Target: Non-specific DNA-binding protein Dps, from Bacteroidota

Target sequence: MIMETKEKTFVRLGFNQKDTSELIGQINLLISSYHVHYQKLRNFHWNVTGKDFFDLHEKFEELYDFSKVNIDDLAERVRVFGARPTATLHEYLAASKIAEPEGIPGPDDMVDQILTDFEILLSQMINVLETANDLGDVSTIDLVNSMVKQTEKYYWMFTSWLEEK

Starting nanobody, numbered sequentially along the chain: DVQLVESGGGSVQAGGSLRLSCAASGRPLSDYTMAWFRQAPGKEREFVVAIMASTYVTSYADSVKGRFTISVDNAKDTVYLQMNSLKPEDTAVYYCAANLKGSFPEEDFDYWGLGTQVTVSS

In silico complex, binder last:
Amino acid sequence: MIMETKEKTFVRLGFNQKDTSELIGQINLLISSYHVHYQKLRNFHWNVTGKDFFDLHEKFEELYDFSKVNIDDLAERVRVFGARPTATLHEYLAASKIAEPEGIPGPDDMVDQILTDFEILLSQMINVLETANDLGDVSTIDLVNSMVKQTEKYYWMFTSWLEEK
Amino acid sequence: DVQLVESGGGSVQAGGSLRLSCAASGRPLSDYTMAWFRQAPGKEREFVVAIMASTYVTSYADSVKGRFTISVDNAKDTVYLQMNSLKPEDTAVYYCAANLKGSFPEEDFDYWGLGTQVTVSS
């Protein structure tokens, strides 16, 4: 029985000699957008005012707590591949497709921006899933699928909030 | 001390392919954000594509997306640009550029090669 040295990844990874650089780049793009989203949620948590304060204050915190966990899981997945996650604020701002808020938005605008962020994050997650599927990377698929379901649920919840005028 | 040397330019018919290379010296390639810019005669230099070499984050100009692919070989300190489905509008001098800032805007690129000519005939 002849085993390829690189095929003996059962000790570490389980990847064949496939190029993972595209997947890593897509995960790092997602990490970078997530950091801008994370800081936006903290901003909105601190600065929301008005009659919806208690519900939005609480929900923005729930979201950035989820974002913190998701960021860590994604960054550690990059480390499993032996690559470097994006890790500086400059890198996050350079790579992110999510924009920082301008000025001091009101609560409806805060929620509109978060919904736009979800659309961007979902698009980036789908790109990761497509590349991970092409590579047979079931662990990345499992990780990111859970993030998609989580994000879709919050999308429905915040869309429902906007309908209650 | 950083030098960037482009190679692989030439002439090709529309629909053809070329692969450009840029060899970096002075520091490991993994420290850089690397980019390709191009300048056609009588036009301003324009962004084509960039990659953060250690994180593999990429950014493509809309005009080349789906046709061009940037890649890196950190062991050889070389960045590549695979150009497929070339059009006469792709005719330009292509420049390799680098920065240590993790940045994509042209003004943040501190190191530039001398360029390599790509000519696409109809």

All structures and outcomes here are computed, not measured, with each effect judged by comparing predicted interfaces.

## Trial 1: S54K, Y56H

S54K with Y56H is expected to hurt badly. In the starting design, CDR2 residue Ser54 only grazes the target's Arg84, while its neighbor Tyr56 rests against Ser21 and Ile24 on a target helix. The variant cannot be placed reliably. Lysine may be repelled by Arg84, and the smaller, more polar histidine may cover Ile24 poorly. The starting design remains the baseline.

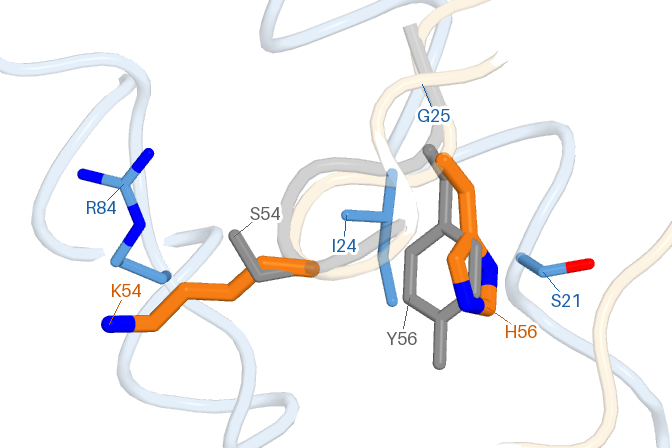
S54K and Y56H laid onto the earlier pose near the target's Ser21, Ile24 and Arg84, with old side chains gray, new ones orange and target residues blue. Throughout, dashed lines are the polar contacts of just the one model drawn; the text follows the consensus of the predictions, so the two can differ.

## Trial 2: T55A, Y56F

T55A and Y56F together leave predicted binding about the same. The binder's Ala55 gives up threonine's contacts with the target's Arg84 and Thr86, but still touches Asn28 and keeps the backbone hydrogen bond to it. Phe56 meets the same target residues as tyrosine, suggesting that the ring matters more than the hydroxyl. Neither substitution is kept.

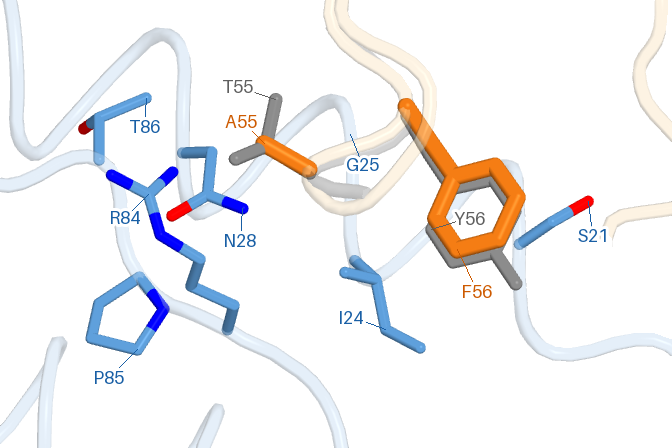
T55A and Y56F beside the target's Ser21, Ile24, Asn28, Arg84 and Thr86.

## Trial 3: Y56A, F104W

With Y56A and F104W, the nanobody is far less likely to bind, by the model. No dependable complex emerges. Alanine removes the ring that lay on the target's Ser21 and Ile24, and tryptophan enlarges a CDR3 side chain already touching the target's Ala94. Lost packing or crowding could be responsible, and both are discarded.

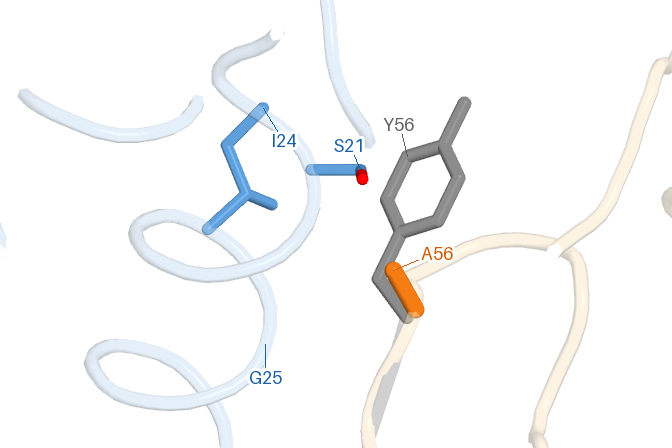
Y56A laid onto the earlier pose near the target's Ser21, Ile24 and Gly25.

## Trial 4: T55Y, S59D

T55Y plus S59D is expected to enhance affinity. The binder's Tyr55 retains threonine's contacts with the target's Asn28, Arg84 and Thr86, extends to Pro85 and Glu91, and hydrogen-bonds to Glu91. Its ring offers a broad face to the target loop, while its hydroxyl suits a carboxylate partner. Also in CDR2, Ser59 had no stable partner, whereas Asp59 forms a salt bridge with the target's Lys97. Either gain may contribute, and the pair becomes the baseline.

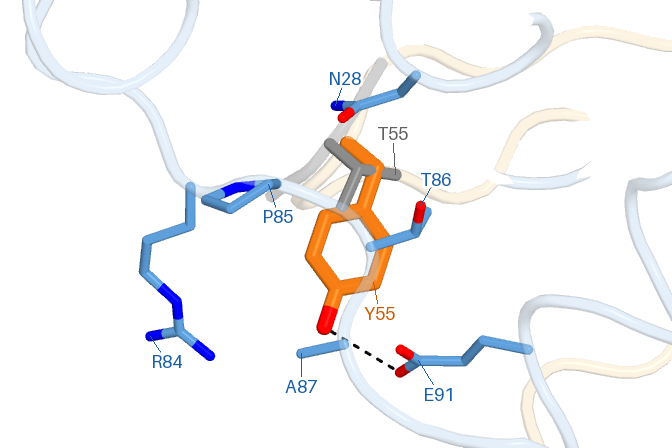
T55Y among the target's Asn28, Arg84, Pro85, Thr86 and Glu91.

## Trial 5: M52K, Y56S

A large drop in predicted affinity follows M52K and Y56S. The binder's Met52, in CDR2, sat at the edge of the target's Glu91, Ala94 and Ala95. Lysine brings a charge toward those alanines, which may be costly despite the nearby glutamate, and serine removes the ring from the target's Ile24. The model finds no trustworthy arrangement, so the baseline stands.

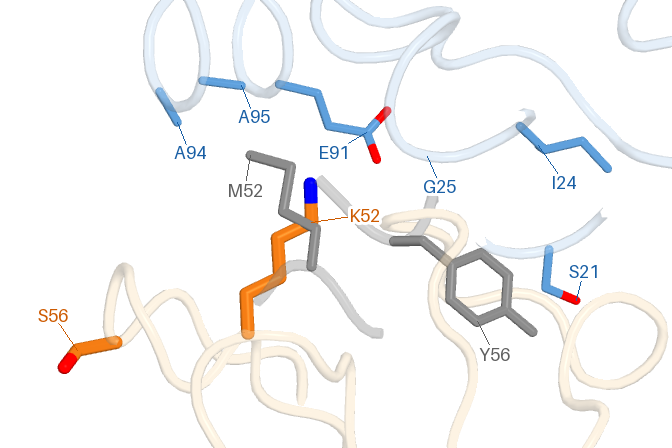
M52K and Y56S with the target's Ser21, Ile24, Glu91, Ala94 and Ala95.

## Trial 6: Y55H, G102Y

The combination of Y55H and G102Y is expected to hurt severely. Histidine is probably too short to reproduce tyrosine's hydrogen bond to the target's Glu91. In CDR3, a bulky ring replaces Gly102, which only brushed the target's His90 and Ala94. With the variant's placement uncertain, these remain guesses. Both are dropped.

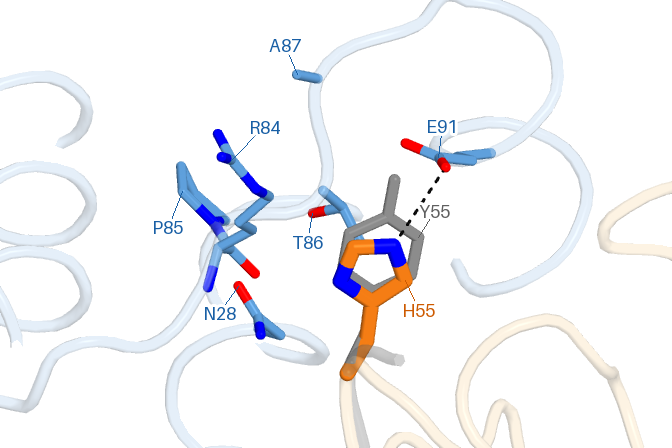
Y55H near the target's Asn28, Arg84, Pro85, Thr86 and Glu91.

## Trial 7: Y55N, D59S, G102R

By the model, Y55N, D59S and G102R make binding much less likely. The binder loses the Tyr55 ring and the charge that paired Asp59 with the target's Lys97, and no reliable complex is predicted. Those losses could mask whatever Arg102 does in CDR3. The baseline is unchanged.

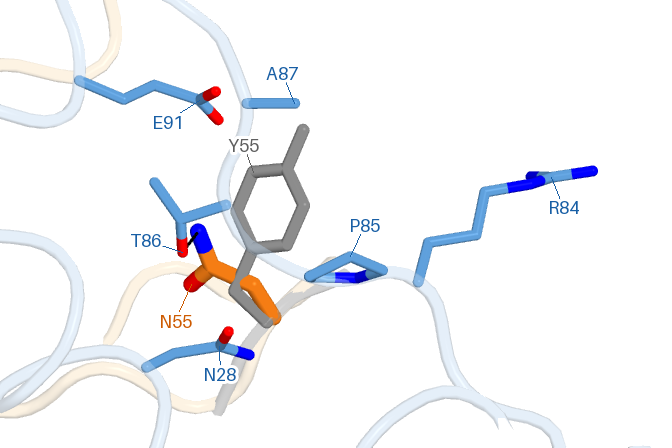
Y55N near the target's Asn28, Arg84, Pro85, Thr86 and Glu91.

## Trial 8: Y32L, G102R

Y32L with G102R is expected to help. Where glycine made only glancing contact, the binder's Arg102 lies against the target's Glu91, forms a salt bridge with it and makes a backbone hydrogen bond to His90. The binder's Phe104 loses its close contact with the target's Ala94. Position 32, in CDR1, has no lasting target contact before or after, so arginine is the likelier contributor, though it is not isolated. Its presence in trial 7 suggests that the other two substitutions caused that loss. Leu32 and Arg102 join the baseline.

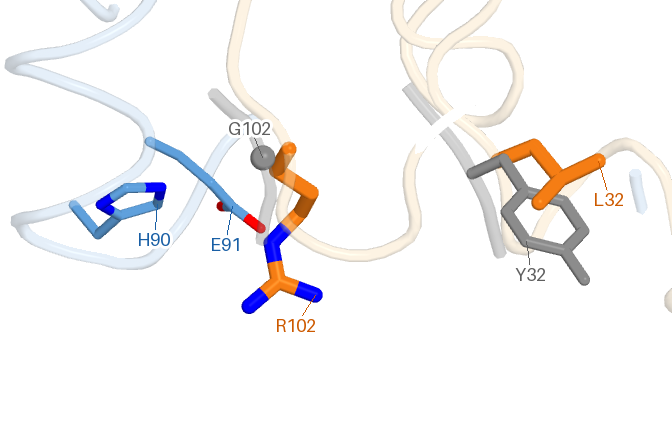
G102R and Y32L, shown with the target's His90 and Glu91.

## Trial 9: M52F, S54D, P105E

Predicted affinity rises with M52F, S54D and P105E. The binder's Asp54 forms a salt bridge with the target's Arg84, where serine had no persistent contact. This charge match fits the poor showing of lysine in trial 1. The binder's Phe52 lightly touches the target's Glu91, Ala94 and Ala95, where methionine grazed only Ala94, and Arg102 now also leans on the target's His90. CDR3 position 105 makes no steady contact either way, so contacts reveal no role for it. All three are carried forward.

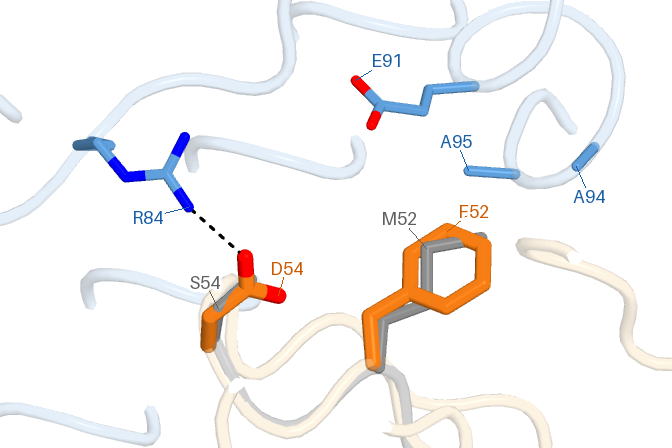
M52F and S54D beside the target's Arg84, Glu91, Ala94 and Ala95.

## Trial 10: V57P, R102E

V57P and R102E are expected to reduce affinity sharply. The binder's Val57 sat against the target's Asn28 and Leu29, and proline could distort this stretch of CDR2. Glutamate at 102 replaces the salt bridge to the target's Glu91 with likely repulsion. The prediction settles on no clear binding mode, and neither is retained.

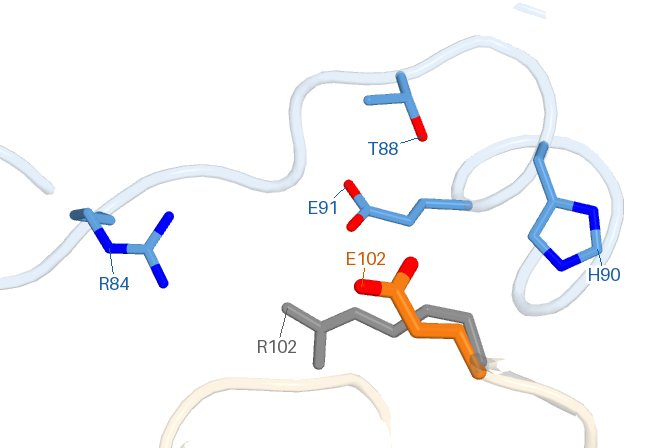
R102E laid onto the earlier pose near the target's Arg84, His90 and Glu91.

## Trial 11: Y55Q, Y56I, R102N

The variant carrying Y55Q, Y56I and R102N is far less likely to bind, by the model. It lacks both CDR2 rings and the positive charge facing the target's Glu91. With three contact side chains altered and no credible complex, the cause cannot be narrowed down. The baseline holds.

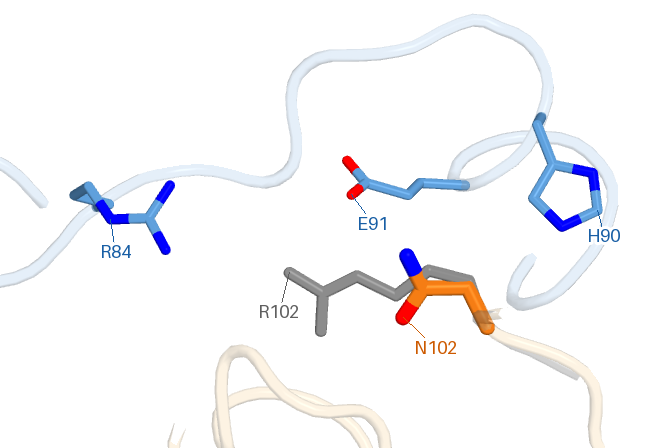
R102N laid onto the earlier pose near the target's Arg84, His90 and Glu91.

## Trial 12: Y55W, V57I

Y55W alongside V57I is expected to hurt greatly. The binder's Trp55 keeps the backbone bond to the target's Asn28 and much of the packing, but loses Pro85 and the hydrogen bond to Glu91. Ile57 adds the target's Gly25 to valine's contacts. Farther away, the binder's Asp59 loses its salt bridge, and its Lys101 and Arg102 lose their backbone bonds to the target's His90. The extra bulk may shift the whole nanobody. Both are set aside.

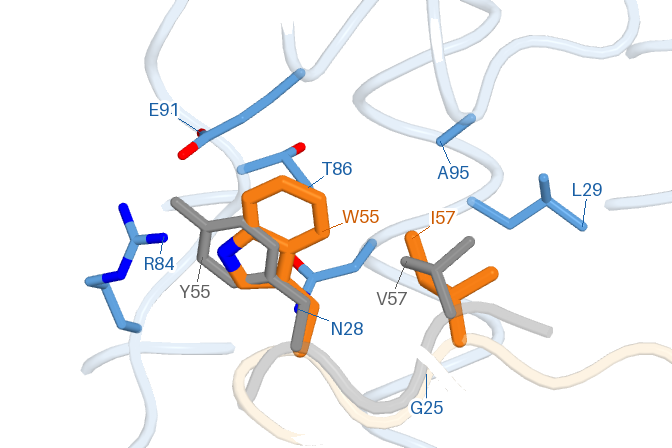
Y55W and V57I among the target's Gly25, Asn28, Leu29, Arg84, Thr86 and Glu91.

## Trial 13: Y55D, Y56F, R102Y

Predicted binding falls steeply with Y55D, Y56F and R102Y, and the variant's position on the target is unresolved. Phe56 was tolerated in trial 2, which points toward the other substitutions. Aspartate at 55 removes the ring and brings negative charge toward the target's Glu91, while tyrosine at 102 cannot form arginine's salt bridge. None is kept.

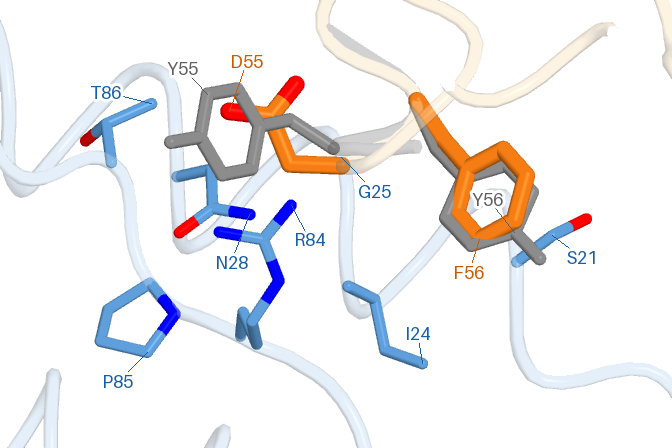
Y55D and Y56F laid onto the earlier pose near the target's Ser21, Ile24, Asn28, Arg84 and Thr86.

## Trial 14: D54Y, Y55W, F104V

D54Y, Y55W and F104V are expected to weaken affinity greatly. The binder loses its salt bridge to the target's Arg84 and again carries tryptophan at 55. Its Phe104 only skimmed the target's Ala94, so valine forfeits little direct contact. No reliable complex is available to separate these effects, and the baseline stays.

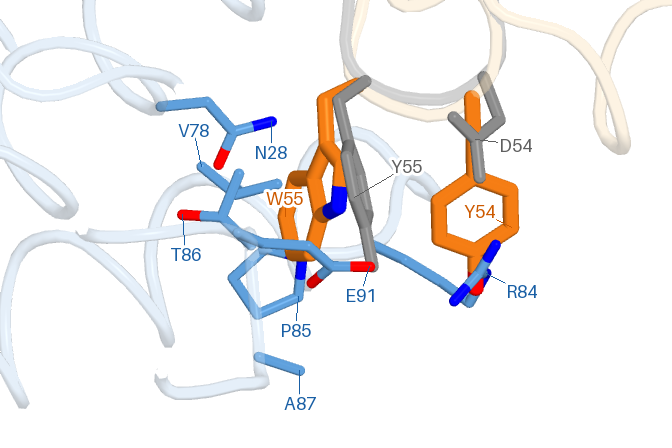
Y55W and D54Y laid onto the earlier pose near the target's Asn28, Arg84, Thr86 and Glu91.

## Trial 15: Y55I, R102V

Y55I with R102V is expected to reduce affinity. The backbone bonds to the target's Asn28 and His90 survive, but the binder's Ile55 packs only against Thr86, and Val102 only against His90. Both links to the target's Glu91 disappear. Closer contact between the binder's Phe52 and the target's Ala94 and Ala95 apparently does not compensate. The pair is not adopted.

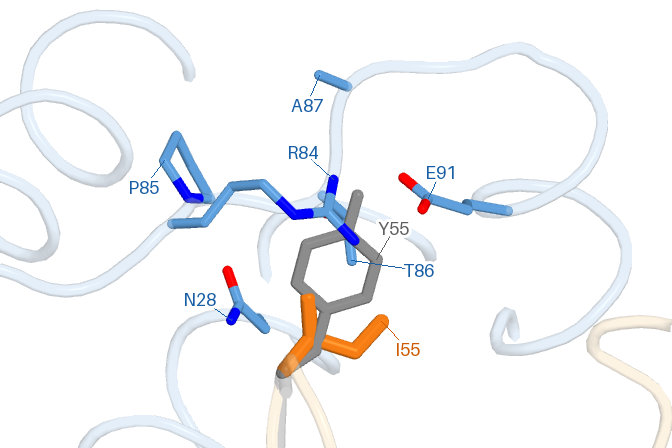
Y55I beside the target's Asn28, Arg84, Pro85, Thr86 and Glu91.

## What this target wants

The best design comes from trial 9 and carries Y32L, M52F, S54D, T55Y, S59D, G102R and P105E. Its interface is confidently modelled, and it is predicted to bind far better than the start.

Final sequence: DVQLVESGGGSVQAGGSLRLSCAASGRPLSDLTMAWFRQAPGKEREFVVAIFADYYVTDYADSVKGRFTISVDNAKDTVYLQMNSLKPEDTAVYYCAANLKRSFEEEDFDYWGLGTQVTVSS

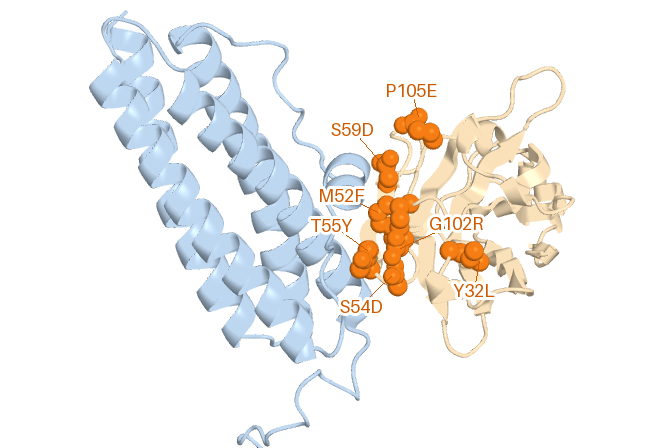
The final complex, with the target pale blue, the binder pale orange and side chains that differ from the start as orange spheres.

The predictions favor an interface carried by CDR2 and a short stretch of CDR3. Tyrosine at binder position 55 covers the target's Arg84 to Thr86 loop and hydrogen-bonds to Glu91. Position 56 suits tyrosine or phenylalanine against the target's Ser21 and Ile24, and 57 suits a compact valine against Asn28 and Leu29.

Matching charges surround this core: the binder's Asp54 pairs with the target's Arg84, Asp59 with Lys97, and Arg102 with Glu91. Backbone hydrogen bonds tie binder position 55 to the target's Asn28, and positions 101 and 102 to His90.

The predictions argue against like charges facing the target's Arg84 or Glu91, losing the six-membered ring at 56, extra bulk at 55 and 57 together, and replacing Tyr55 or Arg102. Because substitutions were always combined, these single-position preferences are inferences.